Designing a nanobody against a Tissierellia L7Ae-family protein

The surface that the binder covered was almost entirely helical, with nonpolar side chains lying among polar and charged ones. It belonged to the ribosomal protein L7Ae/L30e/S12e/Gadd45 domain-containing protein of a Tissierellia bacterium. The binder was a nanobody of 118 residues, whose framework carried the loops CDR1, CDR2 and CDR3.

Target sequence: MNSGEVWKTKVLSLLGFAAKSGNLVTGSFAVDRALKEGSIDLLLFSEETSKKTIASFLHQRDLPSAVLTDSATMSKLTGVSNRHVFAVKRGKLAEAMIKEISRR

Starting nanobody: EVQLVESGGGLVQPGGSLRLSCAASDYWDGLNILGWYRQAPGKGREFVAAIALYDITQYADSVKGRFTISRDNSKNTVYLQMNSLRAEDTAVYYCAAFVILDGPYDYWGQGTQVTVSS

Predicted starting complex, target first:
Amino acid sequence: MNSGEVWKTKVLSLLGFAAKSGNLVTGSFAVDRALKEGSIDLLLFSEETSKKTIASFLHQRDLPSAVLTDSATMSKLTGVSNRHVFAVKRGKLAEAMIKEISRR
Amino acid sequence: EVQLVESGGGLVQPGGSLRLSCAASDYWDGLNILGWYRQAPGKGREFVAAIALYDITQYADSVKGRFTISRDNSKNTVYLQMNSLRAEDTAVYYCAAFVILDGPYDYWGQGTQVTVSS
């Protein structure tokens, strides 16, 4: 982890927390459904996620978002494999992550 | 390696309180995620509470308003204050530490029994 990217280090730690605490929705289909239900405050993408895919999710809802890191690292942090699109449920966790992302 | 040791479990009447403690040996850098899980007989391990960076906490819906997670980084200890205990809270409670940035590594304690019974 690069020390010059303190915001990303903290967001990645909080991503792991979201997964462990049941505040993370993982995968394109599940995220799409959760967006329609209106309970999502933050979208997160792996570096491998295409610009077209990112645009399609942000077009549905203009939410805060970030591209974080490679898919392998995101899989290790979240405990789910082969996922590129993630969403954080509304709440203080999403607020803290959004605040850190604003410091990028 | 990190060792986690739970304490504070026991037998308590409904409506009573217990405070669980979990001491970690020495791996505590402030970015770890610390949590409590529980497992009743014949059931899977379920999330109870967790605390992360900036002391951001999350609770299972079944314990909100009754349980409080906290930590003391100077003692490498995490706590679970359990109030208004109910029979359905009866379980073995496990402390967990999730080391993200140097791992990931998950560390689990051996568990402490909480029994809520008349």
């Amino acid at each position: 982890m690069n020390s010059g990217e303190v915001w990303k280090t903290k967001v990645l730690s909080l991503l792991g927390f979201a997964a462990k605490s049941g505040n993370l929705v993982t995968g394109s289909f599940a995220v799409d459904r959760a967006l329609k239900e209106g309970s999502i405050d933050l979208l997160l993408f792996s570096e491998e996620t295409s610009k077209k895919t990112i645009a399609s999710f942000l077009h549905q809802r203009d939410l805060p978002s970030a591209v974080l890191t490679d898919s392998a690292t995101m899989s290790k942090l979240t405990g789910v494999s082969n996922r590129h699109v993630f969403a954080v449920k509304r709440g203080k966790l999403a607020e803290a992550m959004i605040k850190e992302i604003s410091r990028r | 390696e990190v060792q986690l040791v739970e304490s504070g479990g026991g037998l308590v009447q409904p409506g009573g309180s217990l405070r669980l403690s979990c001491a970690a040996s020495d791996y505590w850098d402030g970015l770890n995620i610390l949590g409590w899980y529980r497992q009743a007989p014949g059931k899977g391990r379920e999330f109870v509470a967790a605390i992360a960076l900036y002391d951001i906490t999350q609770y299972a819906d079944s314990v909100k308003g009754r349980f409080t997670i906290s930590r003391d980084n100077s003692k490498n200890t995490v706590y679970l204050q359990m109030n208004s205990l109910r029979a359905e809270d009866t379980a073995v409670y496990y402390c967990a530490a999730f080391v993200i940035l140097d791992g990931p590594y998950d560390y689990w304690g051996q568990g402490t029994q909480v029994t809520v019974s008349s």

Every structure and outcome described here was computed, and none was measured. Residues are numbered sequentially along each chain, without an antibody numbering scheme. All changes were made in the binder, and each variant was compared with the parent sequence, meaning the best design up to that point.

Variant 1. The change D106→E lengthened an acidic side chain in CDR3. The starting nanobody had no reliable placement on the target, so D106 had no assignable partners. The prediction seemed to leave affinity about where it was, and the parent sequence was retained. The variant could not be placed reliably either.

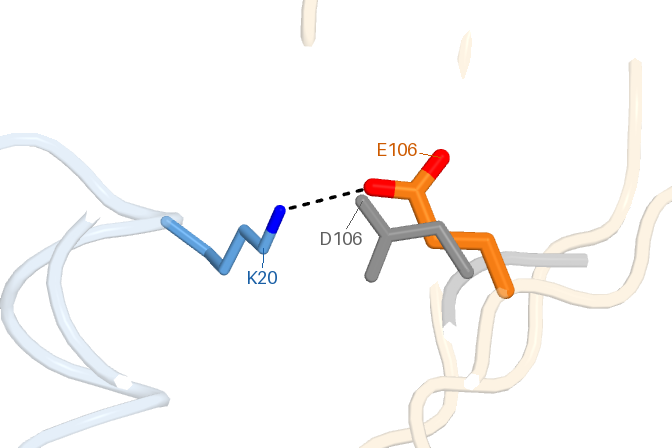
D106→E is shown near target K20, with the old side chain in gray, the new one in orange and the target residue in blue. Dashes in these pictures mark polar contacts in a single prediction; the description keeps to bonds found in a majority of the models.

Variant 2. The changes L31→I in CDR1, I56→V in CDR2 and D106→H in CDR3 replaced residues whose contacts were unknown. Per the model, they probably lowered affinity, and they were discarded. The binding position remained uncertain, leaving no contacts to explain the decline.

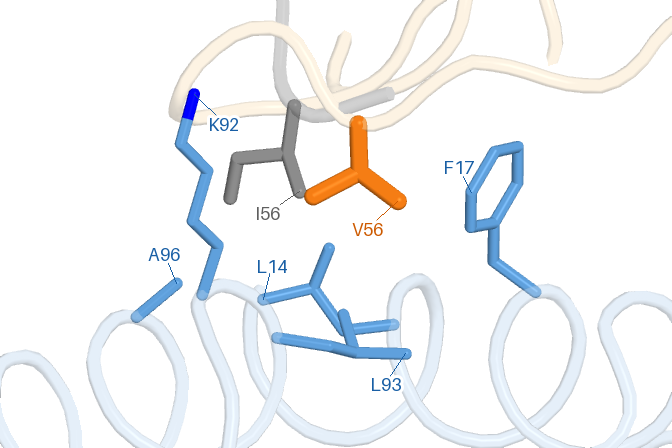
I56→V is shown with target L14, F17, K92, L93 and A96.

Variant 3. Y54→F removed a hydroxyl from CDR2, and L101→F added an aromatic ring to CDR3. Neither old residue had established partners. After these changes, the binder was predicted to hold the target more loosely than the parent sequence did. No dependable complex emerged to show which change mattered.

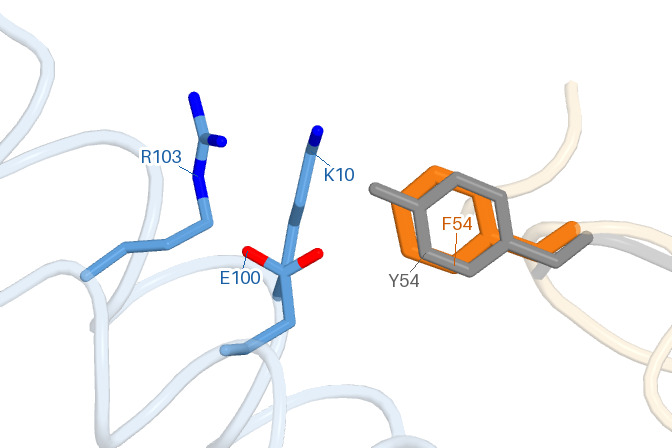
Y54→F is shown with target K10, E100 and R103.

Variant 4. L53→E in CDR2, with F98→D and P104→T in CDR3, put more polar side chains at positions whose contacts were undefined. With these in place, the modelled binder plausibly bound worse, and the starting sequence remained the parent. The variant had no settled orientation from which to infer a cause.

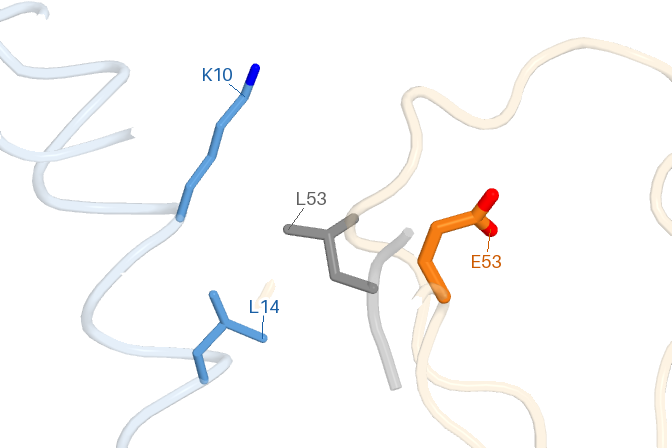
L53→E is shown beside target K10 and L14.

Variant 5. I56→F exchanged a branched CDR2 side chain, again without known partners, for an aromatic one. Predicted affinity stood far above that of the parent sequence, and the change was carried forward. The nanobody now took a definite position, with its F56 against target L14, F17, K92, L93 and A96. This patch was largely nonpolar, and even lysine offers a hydrocarbon stem beneath its charge. A broad, flat ring probably covered it better than isoleucine could, anchoring the rest of the interface.

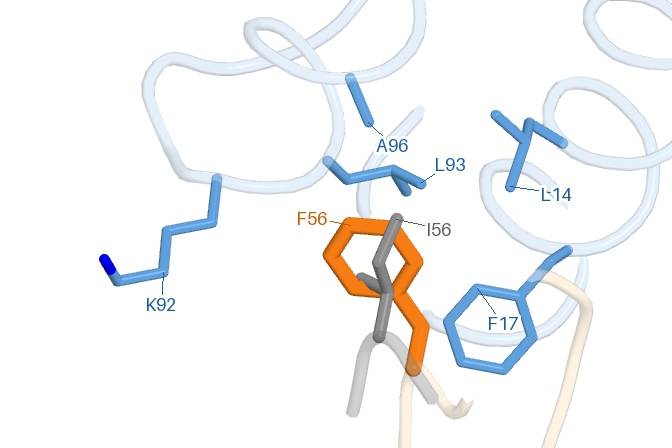
I56→F is shown among target L14, F17, K92, L93 and A96.

Variant 6. Y54→H replaced a CDR2 tyrosine that had rested against target L14 and E100 and formed a hydrogen bond to the latter. It appeared from the prediction that affinity fell sharply, so tyrosine was kept. The variant lost its defined placement. Histidine is shorter and more polar, and it may have been unable to cover the leucine while also reaching the glutamate.

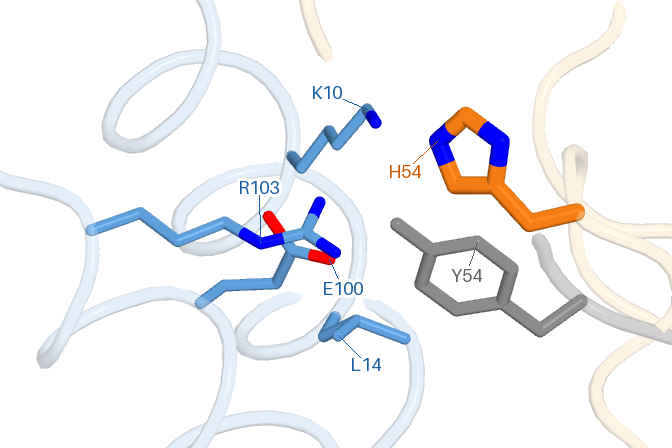
Y54→H is shown with target K10, L14, E100 and R103.

Variant 7. F56→L in CDR2 was combined with P104→R and D106→L in CDR3. F56 had occupied the nonpolar patch, P104 had leaned on target K76, and D106 had lacked a consistent partner. According to the model, the combination probably reduced affinity greatly, and it was dropped. No reliable complex remained. Loss of the ring was a reasonable suspect, although the CDR3 changes could also have contributed.

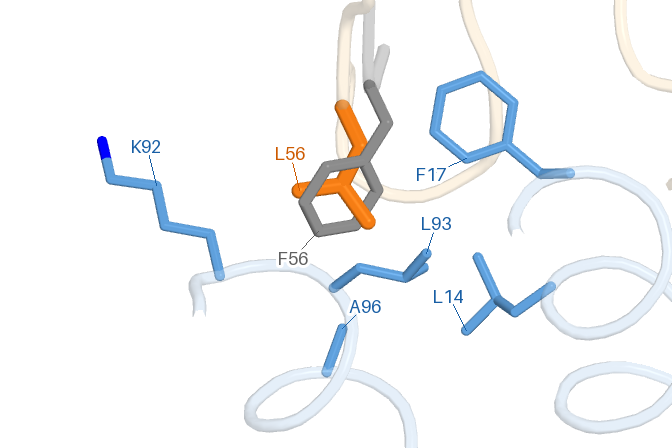
F56→L is shown with target L14, F17, K92, L93 and A96.

Variant 8. L53→W and Q58→K both altered CDR2. L53 had lain against target K10 and L14, while Q58 had touched target S21 and hydrogen-bonded to its backbone. Afterward, the binder was expected to grip far more loosely than the parent sequence, which was retained. Its position became uncertain. Tryptophan may have been too bulky, or the new lysine may have been repelled by nearby target K20.

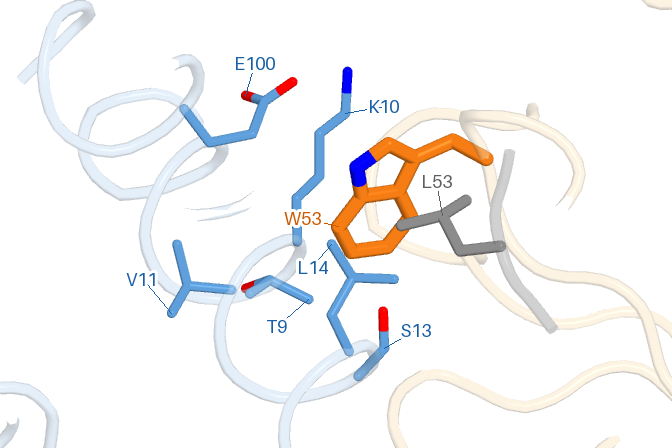
L53→W is shown with target residues including K10, S13, L14 and E100.

Variant 9. I100→V and P104→G made two CDR3 residues smaller. I100 had contacted target S13 and L77, and P104 had contacted target K76. With both changes, the modelled nanobody plausibly bound better, and it became the parent sequence. Binder V100 now met target L12 and S13, G104 only grazed target K76 and L77, and binder F98 gained packing against target L77. A smaller side chain and a more flexible backbone may have let the loop settle differently, but neither change could be credited alone.

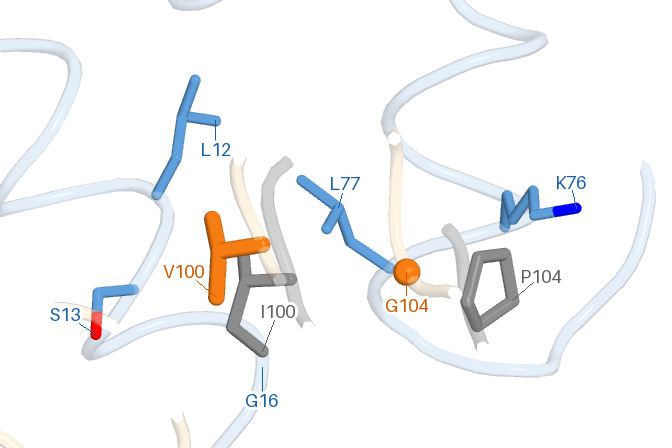
I100→V and P104→G are shown with target L12, S13, G16, K76 and L77.

Variant 10. L53→E put a carboxylate in place of the CDR2 leucine lying against target K10 and L14. Computed affinity stood far below that of the parent sequence, and leucine was kept. The variant had no trustworthy binding position. Although glutamate might have paired with the lysine, the site apparently favored nonpolar packing, and burying a charge beside the target's leucine would have been costly.

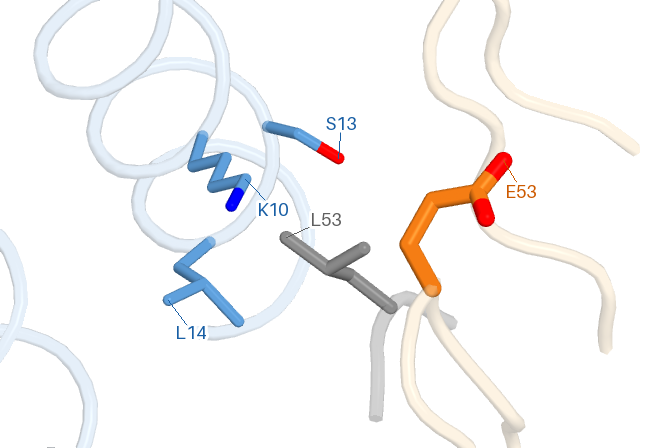
L53→E is shown with target K10, S13 and L14.

Variant 11. I33→A shortened a CDR1 residue that had covered target G16, F17 and K20, while G104→V enlarged a CDR3 residue that had brushed target K76 and L77. The pair seemed to leave predicted affinity much lower and was discarded. The complex was no longer well defined. Alanine may have left a gap, or valine may have disfavored a loop shape available to glycine.

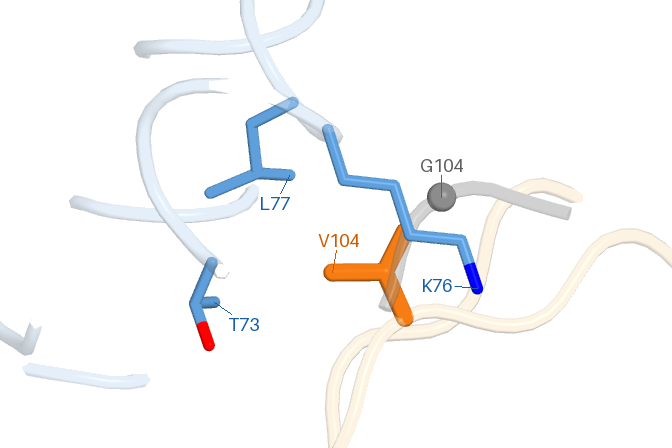
G104→V is shown with target T73, K76 and L77.

Variant 12. L31→I in CDR1 accompanied F56→Y in CDR2. L31 had touched target T9 and K10, with its backbone hydrogen-bonded to target S13, and F56 had sat on the patch around target F17. Per the model, affinity probably dropped steeply, and the parent sequence stayed. No clear placement survived these conservative changes. The added hydroxyl may have lacked a partner in the patch, or isoleucine's branching near the backbone may have disturbed CDR1.

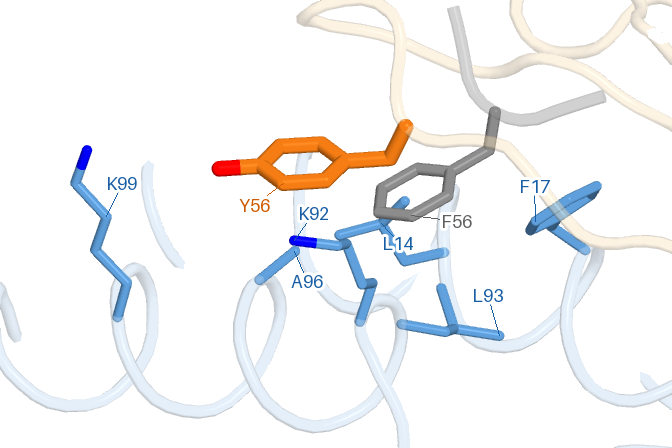
F56→Y is shown with target L14, F17, K92, L93, A96 and K99.

Variant 13. F56→V, Q58→Y and G104→Q were made together. F56 had covered the nonpolar patch, Q58 had rested on target F17 and S21, and G104 had skimmed target K76 and L77. The resulting binder was predicted to hold on much more weakly than the parent sequence and was set aside. Its contacts could not be assigned. Valine was probably too small to replace the ring, though the two enlargements might also have interfered.

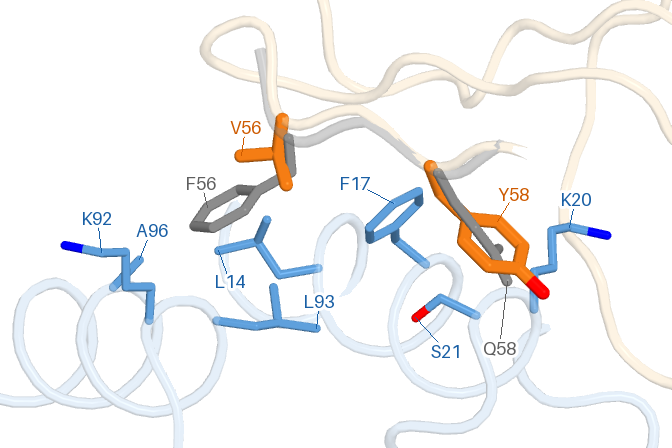
F56→V and Q58→Y are laid onto the earlier design's pose, near target residues including L14, F17, S21 and L93.

Variant 14. F56→D in CDR2 came with L101→Y and G103→K in CDR3. F56 had lain on the nonpolar patch, L101 had met target T9, and G103 had lightly touched target K76 and L77. With these changes, the computed binding was plausibly far worse, and none was kept. The nanobody lacked a reliable orientation. Aspartate would have suited the patch poorly, and lysine may have been repelled by target K76, but their effects were not separated.

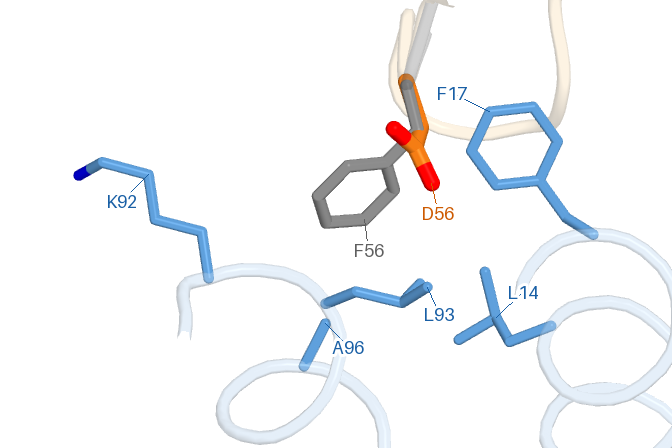
F56→D is laid onto the earlier design's pose, with target L14, F17, K92, L93 and A96.

Variant 15. D102→P replaced a CDR3 aspartate that had made only glancing contact with target K76. Predicted affinity stood below that of the parent sequence, so aspartate remained. The proline had no persistent partner. Binder V100 gained packing on target L77 while binder F98 lost it, and binder Y54 lost its packing on target E100. Proline may have reshaped the loop, but these scattered shifts did not clearly explain the result.

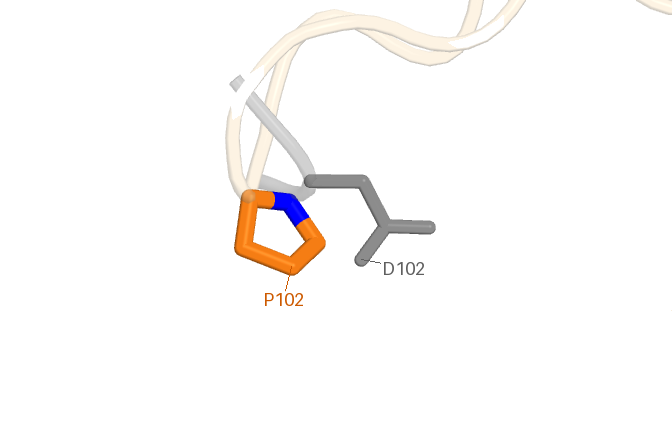
D102→P is shown with no target residue close enough to be drawn.

Variant 16. Q58→E in CDR2 was combined with F98→T and D106→E in CDR3. Q58 had contacted target F17 and S21, F98 had pressed on target K20 and L77, and D106 had just reached target K20. The prediction seemed to leave affinity higher, and all three changes were carried forward. E58 kept the same partners, T98 made only faint contact, and binder Y54 lost packing on target E100 but kept its hydrogen bond. Target K20 now formed a salt bridge with binder E106 and a hydrogen bond with Y37 of the binder's framework. Removing the ring may have opened the lysine to these polar partners. D106→E alone had made no evident difference in variant 1, so any benefit from it probably depended on the rest of the sequence.

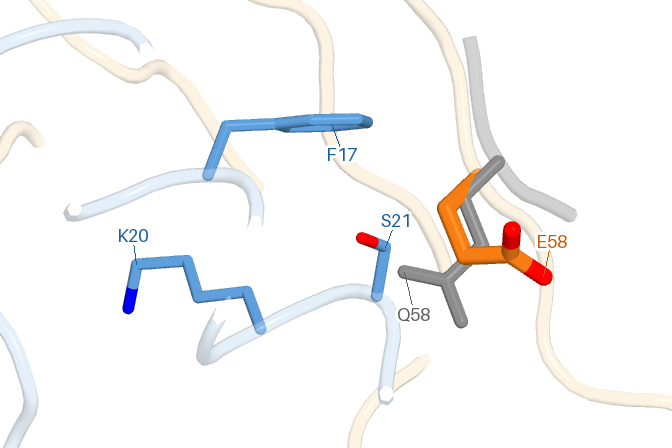
Q58→E is shown with target F17, K20 and S21.

Variant 17. F56→L was made alone, replacing the ring that had contacted target L14, F17, K92, L93 and A96. In the model, it probably lowered affinity greatly, and phenylalanine was retained. Leucine kept only target F17. Binder T98 gained a hydrogen bond to target K20, but binder Y37 lost its own, and binder Y54 came off target L14. Hydrophobicity alone was apparently insufficient without the ring's reach and shape.

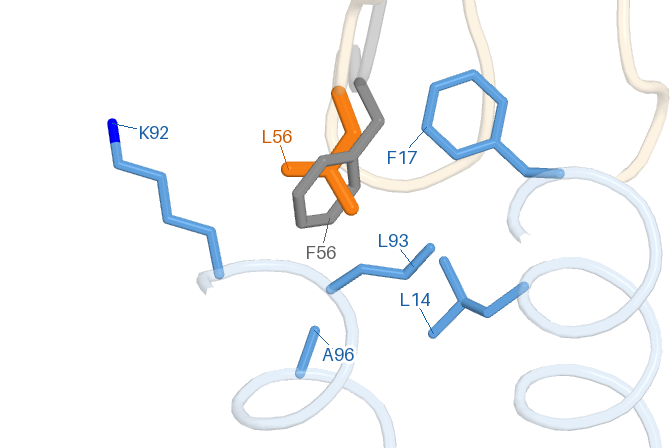
F56→L is shown among target L14, F17, K92, L93 and A96.

Variant 18. L53→F and Y54→Q in CDR2 accompanied G103→E in CDR3. L53 had met target K10 and L14, Y54 had touched target L14 and hydrogen-bonded to target E100, and G103 had grazed target T73 and K76. Afterward, the predicted hold was far looser than that of the parent sequence, which was kept. Neither F53 nor Q54 made lasting contact, while E103 remained peripheral. Binder L31 lost its packing and backbone hydrogen bond, although binder I33 gained contact with target S13. A poorer fit in CDR2 may thus have spread to CDR1.

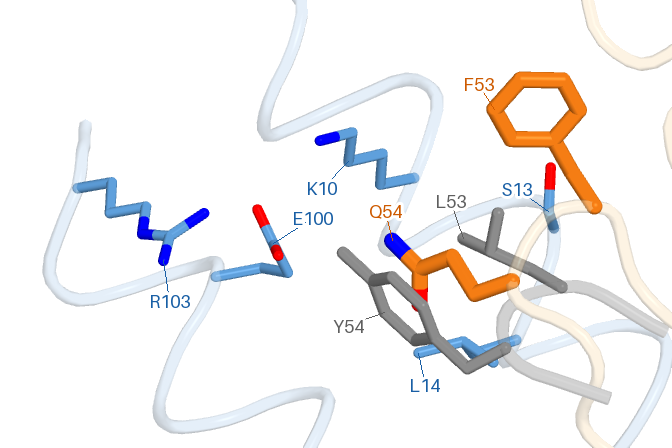
L53→F and Y54→Q are shown with target K10, S13, L14, E100 and R103.

Variant 19. F56→H replaced the CDR2 ring on the nonpolar patch, and L101→V shortened a CDR3 residue that had rested on target M1 and T9. With both in place, the modelled binder plausibly bound much worse, and neither was adopted. H56 retained target F17, K92 and L93 but missed L14 and A96, while V101 scarcely reached target T9. Binder Y37 lost its bond to target K20, and binder Y54 lost its packing on target L14. The smaller, more polar ring probably filled the patch less well, though the valine may have shared responsibility.

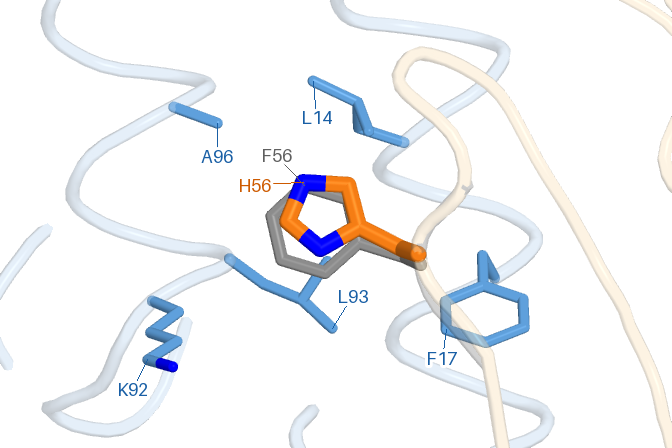
F56→H is shown with target L14, F17, K92, L93 and A96.

The best design overall was variant 16, which carried I56→F, Q58→E, F98→T, I100→V, P104→G and D106→E. Its interface was modelled with confidence, and its predicted binding was far better than that of the starting nanobody.

Final nanobody: EVQLVESGGGLVQPGGSLRLSCAASDYWDGLNILGWYRQAPGKGREFVAAIALYDFTEYADSVKGRFTISRDNSKNTVYLQMNSLRAEDTAVYYCAATVVLDGGYEYWGQGTQVTVSS

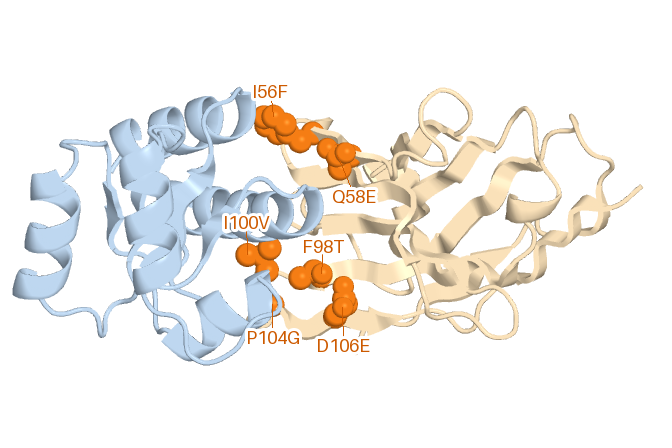
The whole final complex is shown with the target in pale blue, the binder in pale orange and the side chains that differ from the start as orange spheres.

The predictions favored, above all, phenylalanine at binder position 56, set against target L14, F17, K92, L93 and A96. Isoleucine and leucine were much poorer in direct comparisons, and valine, tyrosine, histidine and aspartate appeared only in combinations that fared worse. Beside this anchor, the predictions favored a nonpolar leucine at 53 against target K10 and L14, and a tyrosine at 54 able to reach both target L14 and E100. In CDR1, binder L31 and I33 added aliphatic packing along the target's helical stretch from T9 to K20, although neither was tested alone.

Elsewhere, the preferences came from grouped changes. They favored valine at binder position 100 with glycine at 104, and glutamates at 58 and 106 with threonine at 98, an arrangement in which binder E106 and Y37 engaged target K20. The clearest things to avoid were loss of the phenyl ring at 56, glutamate at 53, histidine at 54 and, less severely, proline at 102.